Side-chain swaps in a minibinder against a bacterial PIN domain protein

The target is a bacterial PIN domain-containing protein, with the sequence: MRKVLIIDTSLLCVWLKVYGMEVCGSDNNRWNFERVERKIQEEMAKSTTLVLPLATVVETGNHIAQARAKQYETAEAFARIITYAAQETSPWAAFSEQIILWEAQALKELADQFPNLAKQKTSMGDASIVILGQHYYHKAYHVEFLTADEQLKAQEPPPPATPLRRSDRRVNKP

The starting minibinder is: MSPEEEKEKYEAMMGQLQFIAGLPPNADEAIARLGESDDEEEQEAIGAEILSLREEISRGLKSFLKIVAQ

Folding the sequences together gives this model.
């Protein structure tokens, strides 16, 4: 089964060791570098595709620029990840699949719902992650959000149904 | 790509992200103002502001991806 891991800003900042952002989450569900690295390595070993949302890229870049130390080391590591994702270097998903979500027409549709989004206090970044998750879900991926935000985590799509197998191979052509 | 060319590309990438980075907080602030507003004309003006910011973010991201692809 194909799987994507969609990485939010907080977890990426932990993984990049952005100064001042080296841990996130509650006391009962804490994420530090070792836990994030282990999770990512476990998913890579399962051939999970890593997805770097463009909103995460912008927000992480902002956090790196505002950090009080280690700006250039962190920026260099960050730029390498972005370059791998742009070149479709495994395990990274290409940014091209996200472009639909940032086209002007899609942004106008989202903007028409802003009164409802404001009532729900949904940030632009979180909304983009949920939409990206739905995009992959409709392509029959198992979608997981790598996030310490419990409200965002609760918006993960359900796993797609797994076809039944009884030692026979499913015919995959009409 | 030479090491110096790679460094220049990375610096351009980070510079473009820095330029974009002010736009999402402005949009989130406008969304918060929208949630506090009960005047219909004010709501329309804030909605147009949010849409304009998101369109600017979209253009900025397209420029960023062109830098990455070079």
């Amino acid at each position: 089964m194909r799987k994507v891991l969609i990485i939010d800003t907080s977890l990426l900042c932990v993984w990049l060791k952005v100064y001042g952002m080296e841990v996130c989450g509650s006391d009962n569900n804490r994420w530090n570098f070792e836990r994030v690295e282990r999770k990512i390595q476990e998913e890579m070993a399962k051939s999970t595709t890593l997805v770097l949302p463009l909103a995460t890229v912008v927000e992480t870049g902002n956090h790196i620029a505002q950090a009080r130390a280690k700006q250039y080391e962190t920026a260099e590591a960050f730029a390498r990840i972005i370059t791998y994702a742009a070149q479709e270097t495994s395990p990274w998903a290409a940014f091209s699949e996200q472009i639909i979500l940032w086209e002007a027409q899609a942004l106008k549709e989202l903007a028409d719902q802003f009164p409802n989004l404001a009532k729900q206090k949904t940030s632009m970044g979180d909304a983009s992650i949920v939409i990206l998750g739905q995009h992959y879900y409709h392509k029959a991926y198992h979608v997981e959000f790598l996030t310490a935000d419990e409200q965002l985590k609760a918006q993960e799509p359900p796993p797609p149904a797994t076809p039944l197998r009884r030692s026979d191979r499913r015919v995959n052509k009409p | 790509m030479s090491p110096e060319e790679e460094k220049e590309k990375y610096e351009a990438m980070m510079g473009q992200l820095q330029f974009i980075a002010g736009l999402p907080p402005n949009a989130d602030e406008a969304i918060a103002r929208l949630g506090e507003s009960d005047d219909e004309e004010e709501q329309e003006a804030i909605g147009a502001e949010i849409l304009s910011l998101r369109e600017e973010i979209s253009r900025g991201l397209k420029s960023f991806l062109k830098i990455v692809a070079q």

All structures and outcomes here are computed predictions, unconfirmed by experiment.

The first step changes binder tyrosine 10 to isoleucine. Judged against the starting design, the variant's predicted hold on the target is far firmer. Tyr10, on the binder's first helix, rests only on target Ala79, whereas Ile10 also meets Tyr72, Ala75 and Glu76. A compact, branched side chain probably fits this helical surface better than a large ring. This variant becomes the baseline, the design on which further swaps are made.

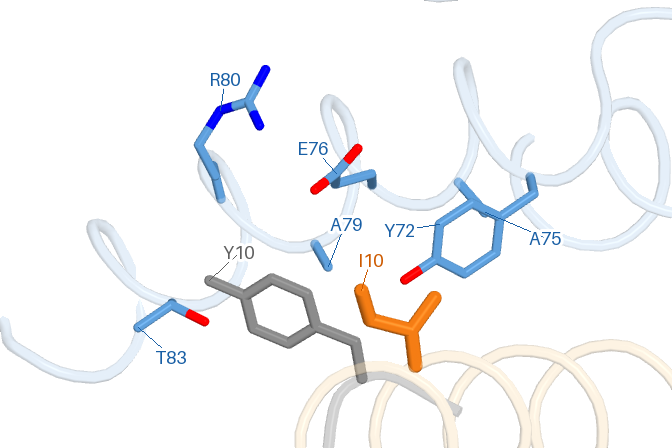
Tyrosine 10 to isoleucine, with the old side chain gray, the new one orange, and target residues including Tyr72, Ala75, Glu76 and Ala79 blue. These views use one predicted model apiece and draw its polar contacts as dashes; the discussion ignores those that don't recur across predictions.

Predicted affinity after changing leucine 61 to valine stands below that of the baseline. On the binder's second helix, either side chain touches target Leu54 and Ile99, but the shorter valine may fill the space less well. Elsewhere, binder Ile57 gains target Met124 and binder Ile10 loses target Ala79. Leucine stays.

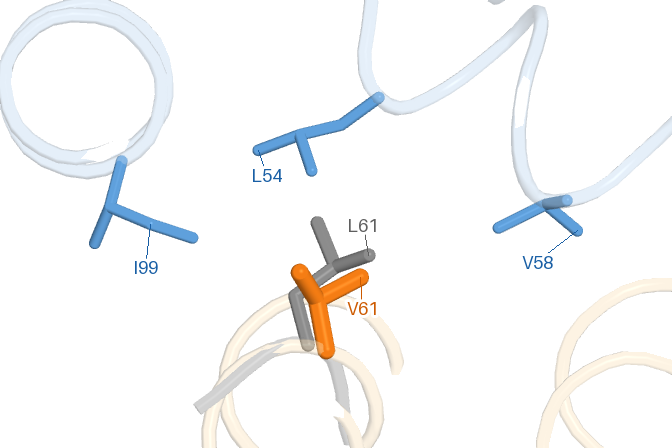
Leucine 61 to valine, beside target Leu54, Val58 and Ile99.

Changing isoleucine 10 to tyrosine, leucine 17 to valine and leucine 61 to valine leaves the modelled hold far looser than the baseline's. The binder cannot be placed reliably, so its new contacts are unknown. Tyr10 and Val61 have each fared worse already, and the share due to Val17 cannot be separated. None is kept.

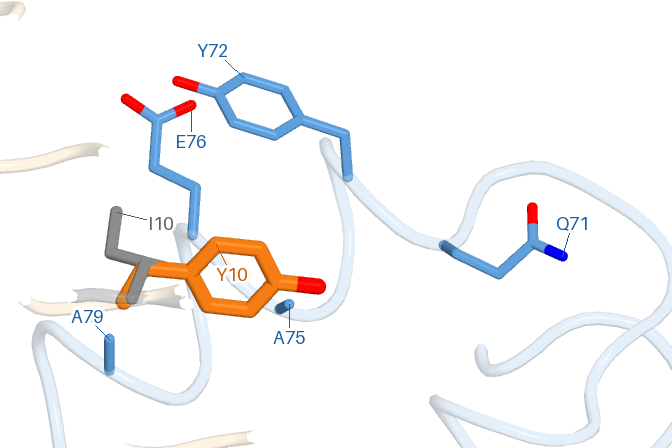
Isoleucine 10 to tyrosine, near target Tyr72, Ala75, Glu76 and Ala79.

What swapping methionine 14 to leucine does to predicted binding is weaken it. Both side chains reach from the first helix to target Gly61, Ile64 and Ala75, so the local partners do not explain the drop. Flexible, unbranched methionine may simply settle better. Farther away, binder Leu34 leaves target Ala118, and binder Ser58 loses its hydrogen bond to target Glu103. The baseline stands.

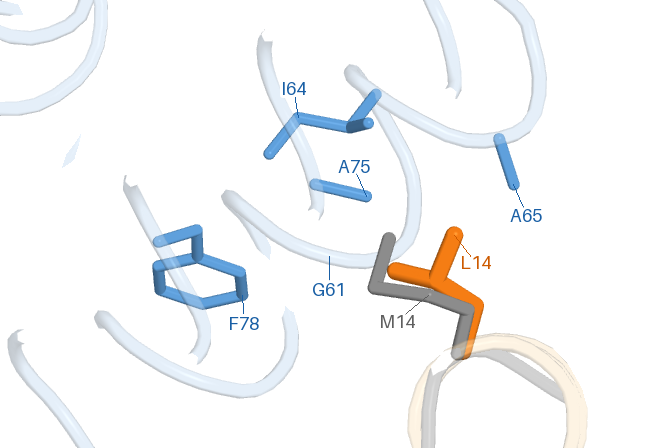
Methionine 14 to leucine, among target Gly61, Ile64, Ala75 and Phe78.

Given leucine 17 to arginine, the model expects greatly diminished binding. Binder Leu17 lies against target Val57, Val58, Gly61 and Phe78, while the arginine variant has no dependable bound arrangement. Burying a charge in this nonpolar patch is the likely cost, and the swap is dropped.

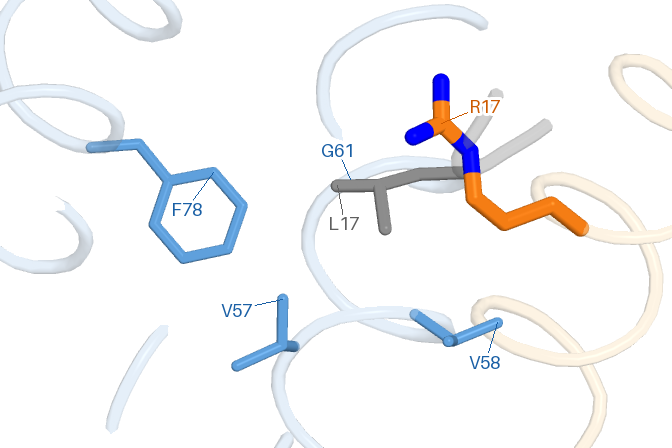
Leucine 17 to arginine, laid onto the baseline's pose beside target Val57, Val58, Gly61 and Phe78.

The next step combines glutamine 18 to leucine, glycine 47 to lysine and leucine 65 to tyrosine. Judged against the baseline, the computed hold is far looser. Beforehand, binder Gln18 touches target Ala65, binder Gly47 grazes target Phe114, and binder Leu65 sits on target Phe95 and Ile99. Afterward, the binder's position is uncertain. Lysine or tyrosine could crowd the interface, but no single swap can be blamed, and all are discarded.

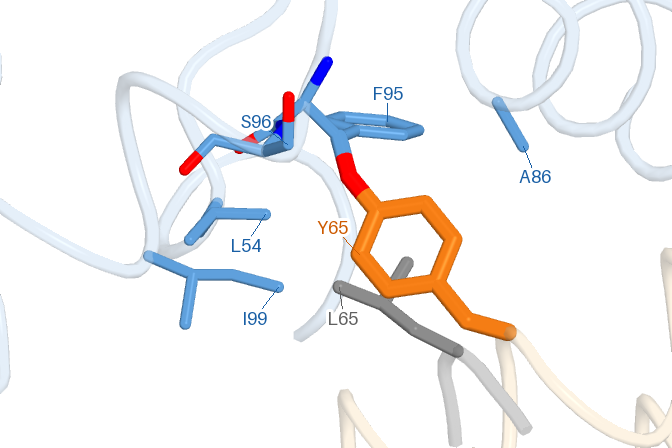
Leucine 65 to tyrosine, near target Leu54, Ala86, Phe95 and Ile99.

Modelled affinity after changing valine 68 to isoleucine stands far below the baseline's. Near the end of the second helix, Val68 touches target Ile82, and isoleucine adds target Ala86 and Phe95. Yet binder Pro24, Leu34 and Arg54 lose target Met124, Phe114 and Ala106, respectively. Extra bulk at one end may lever the binder away at the other, so valine remains.

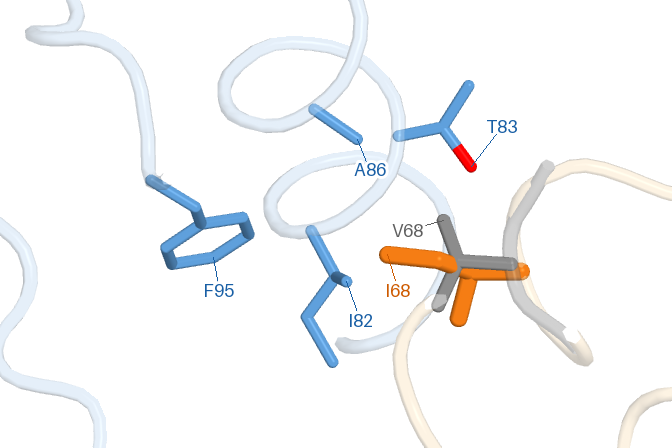
Valine 68 to isoleucine, beside target Ile82, Thr83, Ala86 and Phe95.

Changing glutamate 6 to aspartate, proline 24 to leucine and leucine 34 to serine leaves the predicted hold about as it was. Binder Glu6 sits near the like-charged target Glu76, while Asp6 makes no lasting contact. Position 24 trades target Met124 for Val58 and Glu59, and position 34 gives up target Phe114 and Ala118. Reduced repulsion and lost packing may offset each other. The baseline is unchanged.

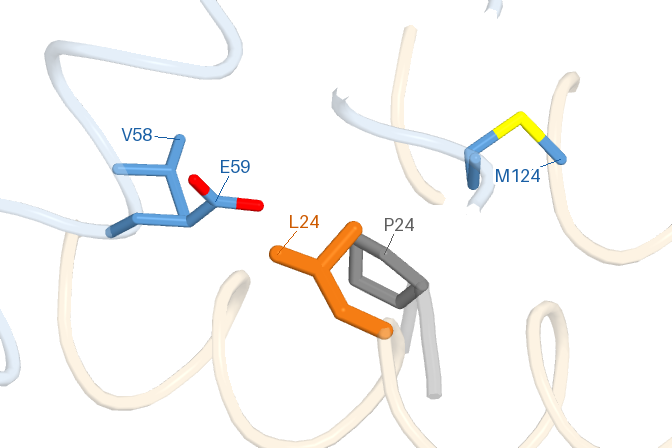
Proline 24 to leucine, near target Val58, Glu59 and Met124.

What methionine 13 to leucine, isoleucine 31 to leucine and leucine 61 to isoleucine together do to computed binding is weaken it sharply. Position 13 loses target Ile82 and only brushes Ala79, position 31 loses target Leu117, and position 61 keeps target Leu54 but exchanges Ile99 for Val58. All remain hydrophobic, which points to shape as the problem, though the individual effects are unresolved. These swaps are set aside.

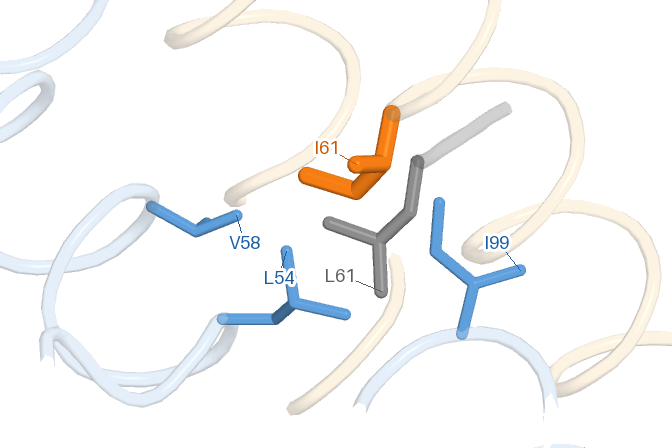
Leucine 61 to isoleucine, beside target Leu54, Val58 and Ile99.

Given methionine 14 to serine, binding is expected to be much diminished. Small, polar serine keeps none of methionine's contacts with target Gly61, Ile64 and Ala75, and some distant packing on target Ala118, Ser123 and Met124 also disappears. Taken with the leucine result, this suggests that the site needs reach as well as nonpolar character. Met14 is retained.

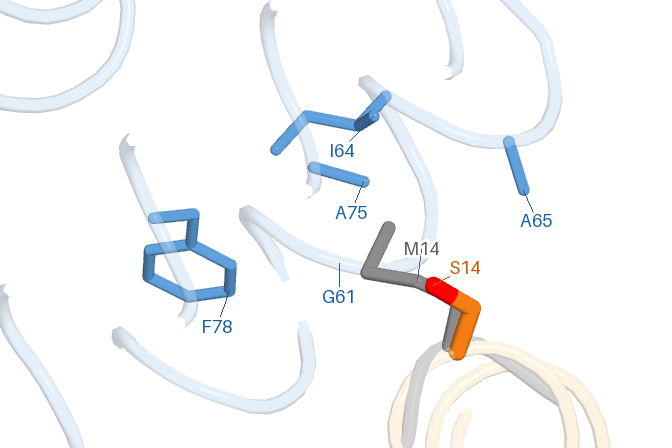
Methionine 14 to serine, near target Gly61, Ile64, Ala75 and Phe78.

Another step joins leucine 17 to arginine, isoleucine 20 to leucine and aspartate 28 to isoleucine. Against the baseline, the predicted hold is far looser. No trustworthy complex emerges, as with Arg17 alone, which could account for the result. The other swaps disturb binder Ile20, which rests on target Val58, and binder Asp28, whose hydrogen bond to the target Met124 backbone an isoleucine side chain cannot make. Nothing carries forward.

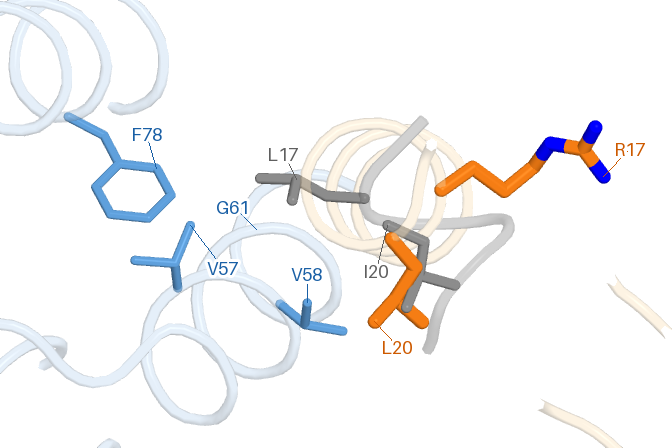
Leucine 17 to arginine and isoleucine 20 to leucine, laid onto the baseline's pose beside target Val57, Val58, Gly61 and Phe78.

Computed affinity after changing arginine 54 to leucine stands above the baseline's. On the second helix, Arg54 forms a salt bridge with target Glu109 and lies along target Gln105, Ala106 and Met124. Leucine instead nestles among target Leu107, Leu110, Phe114 and Met124, and binder Leu51 also picks up target Leu107. Filling this hydrophobic cluster appears to be worth more than the charge pair. The variant becomes the baseline.

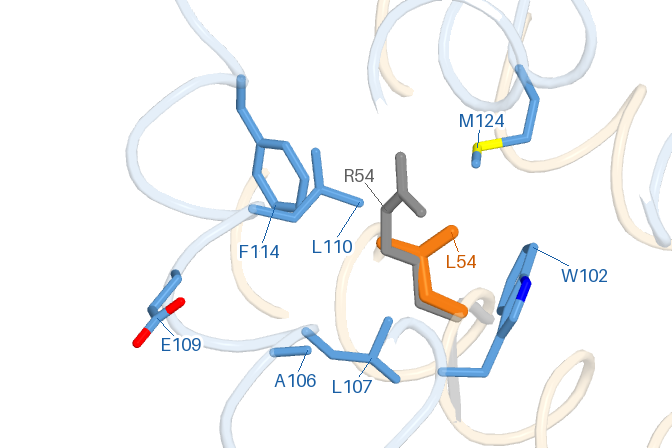
Arginine 54 to leucine, among target Leu107, Glu109, Leu110, Phe114 and Met124.

Changing proline 24 to phenylalanine, proline 25 to glutamate and isoleucine 31 to leucine leaves the modelled hold tighter than the baseline's. Where binder Pro24 only skims target Met124, Phe24 contacts target Ala55, Val58, Trp102, Met124 and Gly125. Binder Glu25 just reaches target Asn62, and binder Leu31 adds target Phe114 and Met124 to Leu117 and Ala118. The ring plausibly fills a hollow, and removing prolines may steady the first helix, but the credit cannot be divided. Leu31 makes no stable contact in its earlier combination, so its fit seems to depend on its surroundings. All three swaps enter the baseline.

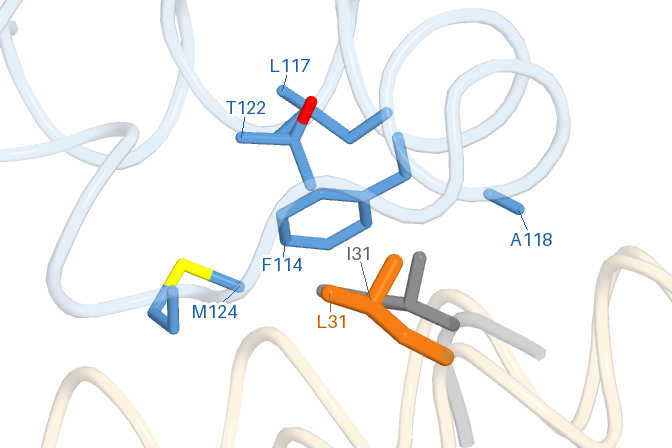
Isoleucine 31 to leucine, beside target Phe114, Leu117, Ala118 and Met124.

What swapping lysine 7 to leucine does to predicted binding is leave it essentially as is. Either residue leans on target Tyr72 from early in the first helix, so lysine's hydrocarbon stem probably serves as well as leucine. Binder Leu17 regains target Phe78 without evident benefit. Lys7 stays.

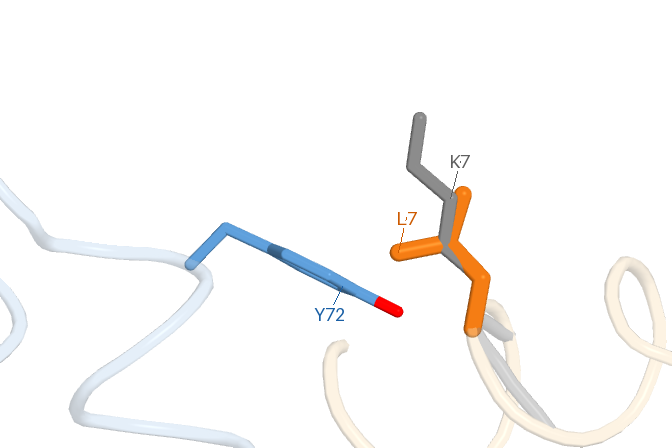
Lysine 7 to leucine, next to target Tyr72.

Given isoleucine 10 to valine, the model expects roughly unaltered binding. Valine keeps target Tyr72 and Ala75 while losing Glu76 and Ala79. This suggests that the first pair, which tyrosine misses, matters more here. The baseline keeps Ile10.

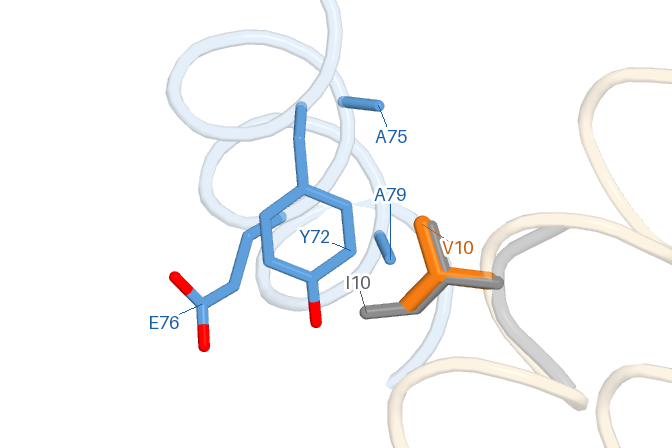
Isoleucine 10 to valine, beside target Tyr72, Ala75, Glu76 and Ala79.

A further step combines glycine 35 to serine, isoleucine 50 to methionine and glutamate 55 to lysine. Judged against the baseline, the predicted hold is neither clearly firmer nor looser. Ser35 meets target Ala118 more fully than glycine, Met50 retains target Phe114, and position 55 hardly reaches target Leu107 with either charge. Binder Leu31 loses target Phe114, so small gains and losses may cancel. The swaps are not adopted.

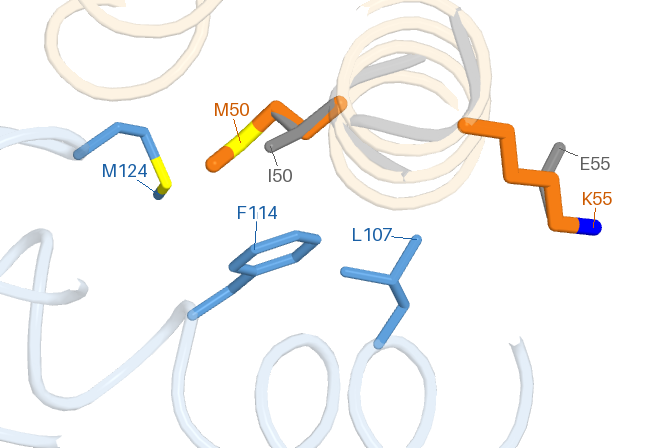
Isoleucine 50 to methionine and glutamate 55 to lysine, near target Leu107, Phe114 and Met124.

The best design overall carries Ile10, Phe24, Glu25, Leu31 and Leu54. It has a confidently modelled interface and is predicted to bind far better than the start. Its sequence is: MSPEEEKEKIEAMMGQLQFIAGLFENADEALARLGESDDEEEQEAIGAEILSLLEEISRGLKSFLKIVAQ

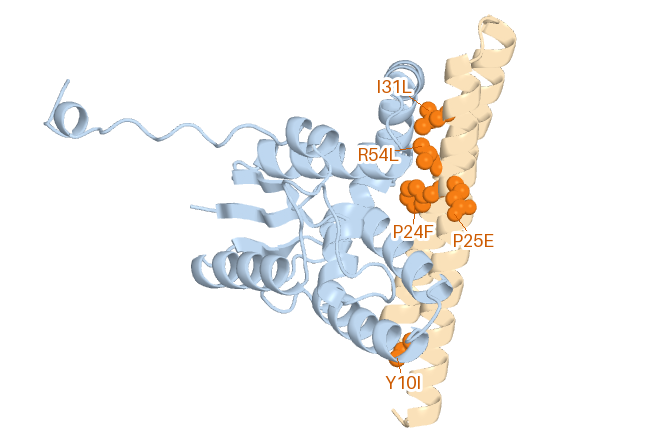
The whole final complex, with the target pale blue, the binder pale orange and side chains that differ from the start as orange spheres.

Against this target, the predictions favor a closely fitted hydrophobic face across both binder helices. The first helix does best with isoleucine or valine at 10 against target Tyr72 and Ala75, methionine at 14 against target Gly61 and Ile64, and leucine at 17 against target Val57 and Val58. Binder Phe24, Glu25 and Leu31 are favored as a group, with Asp28 retaining its hydrogen bond to the target backbone. The second helix does best with leucine at 54 in the cluster around target Leu110 and Phe114, leucine at 61 against target Leu54, and valine at 68 against target Ile82.

The predictions tolerate the changes tried at binder positions 7, 35, 50 and 55. They disfavor tyrosine at 10, shorter side chains at 14, arginine at 17, valine at 61 and extra bulk at 68, where even one added methyl group carries a large predicted cost.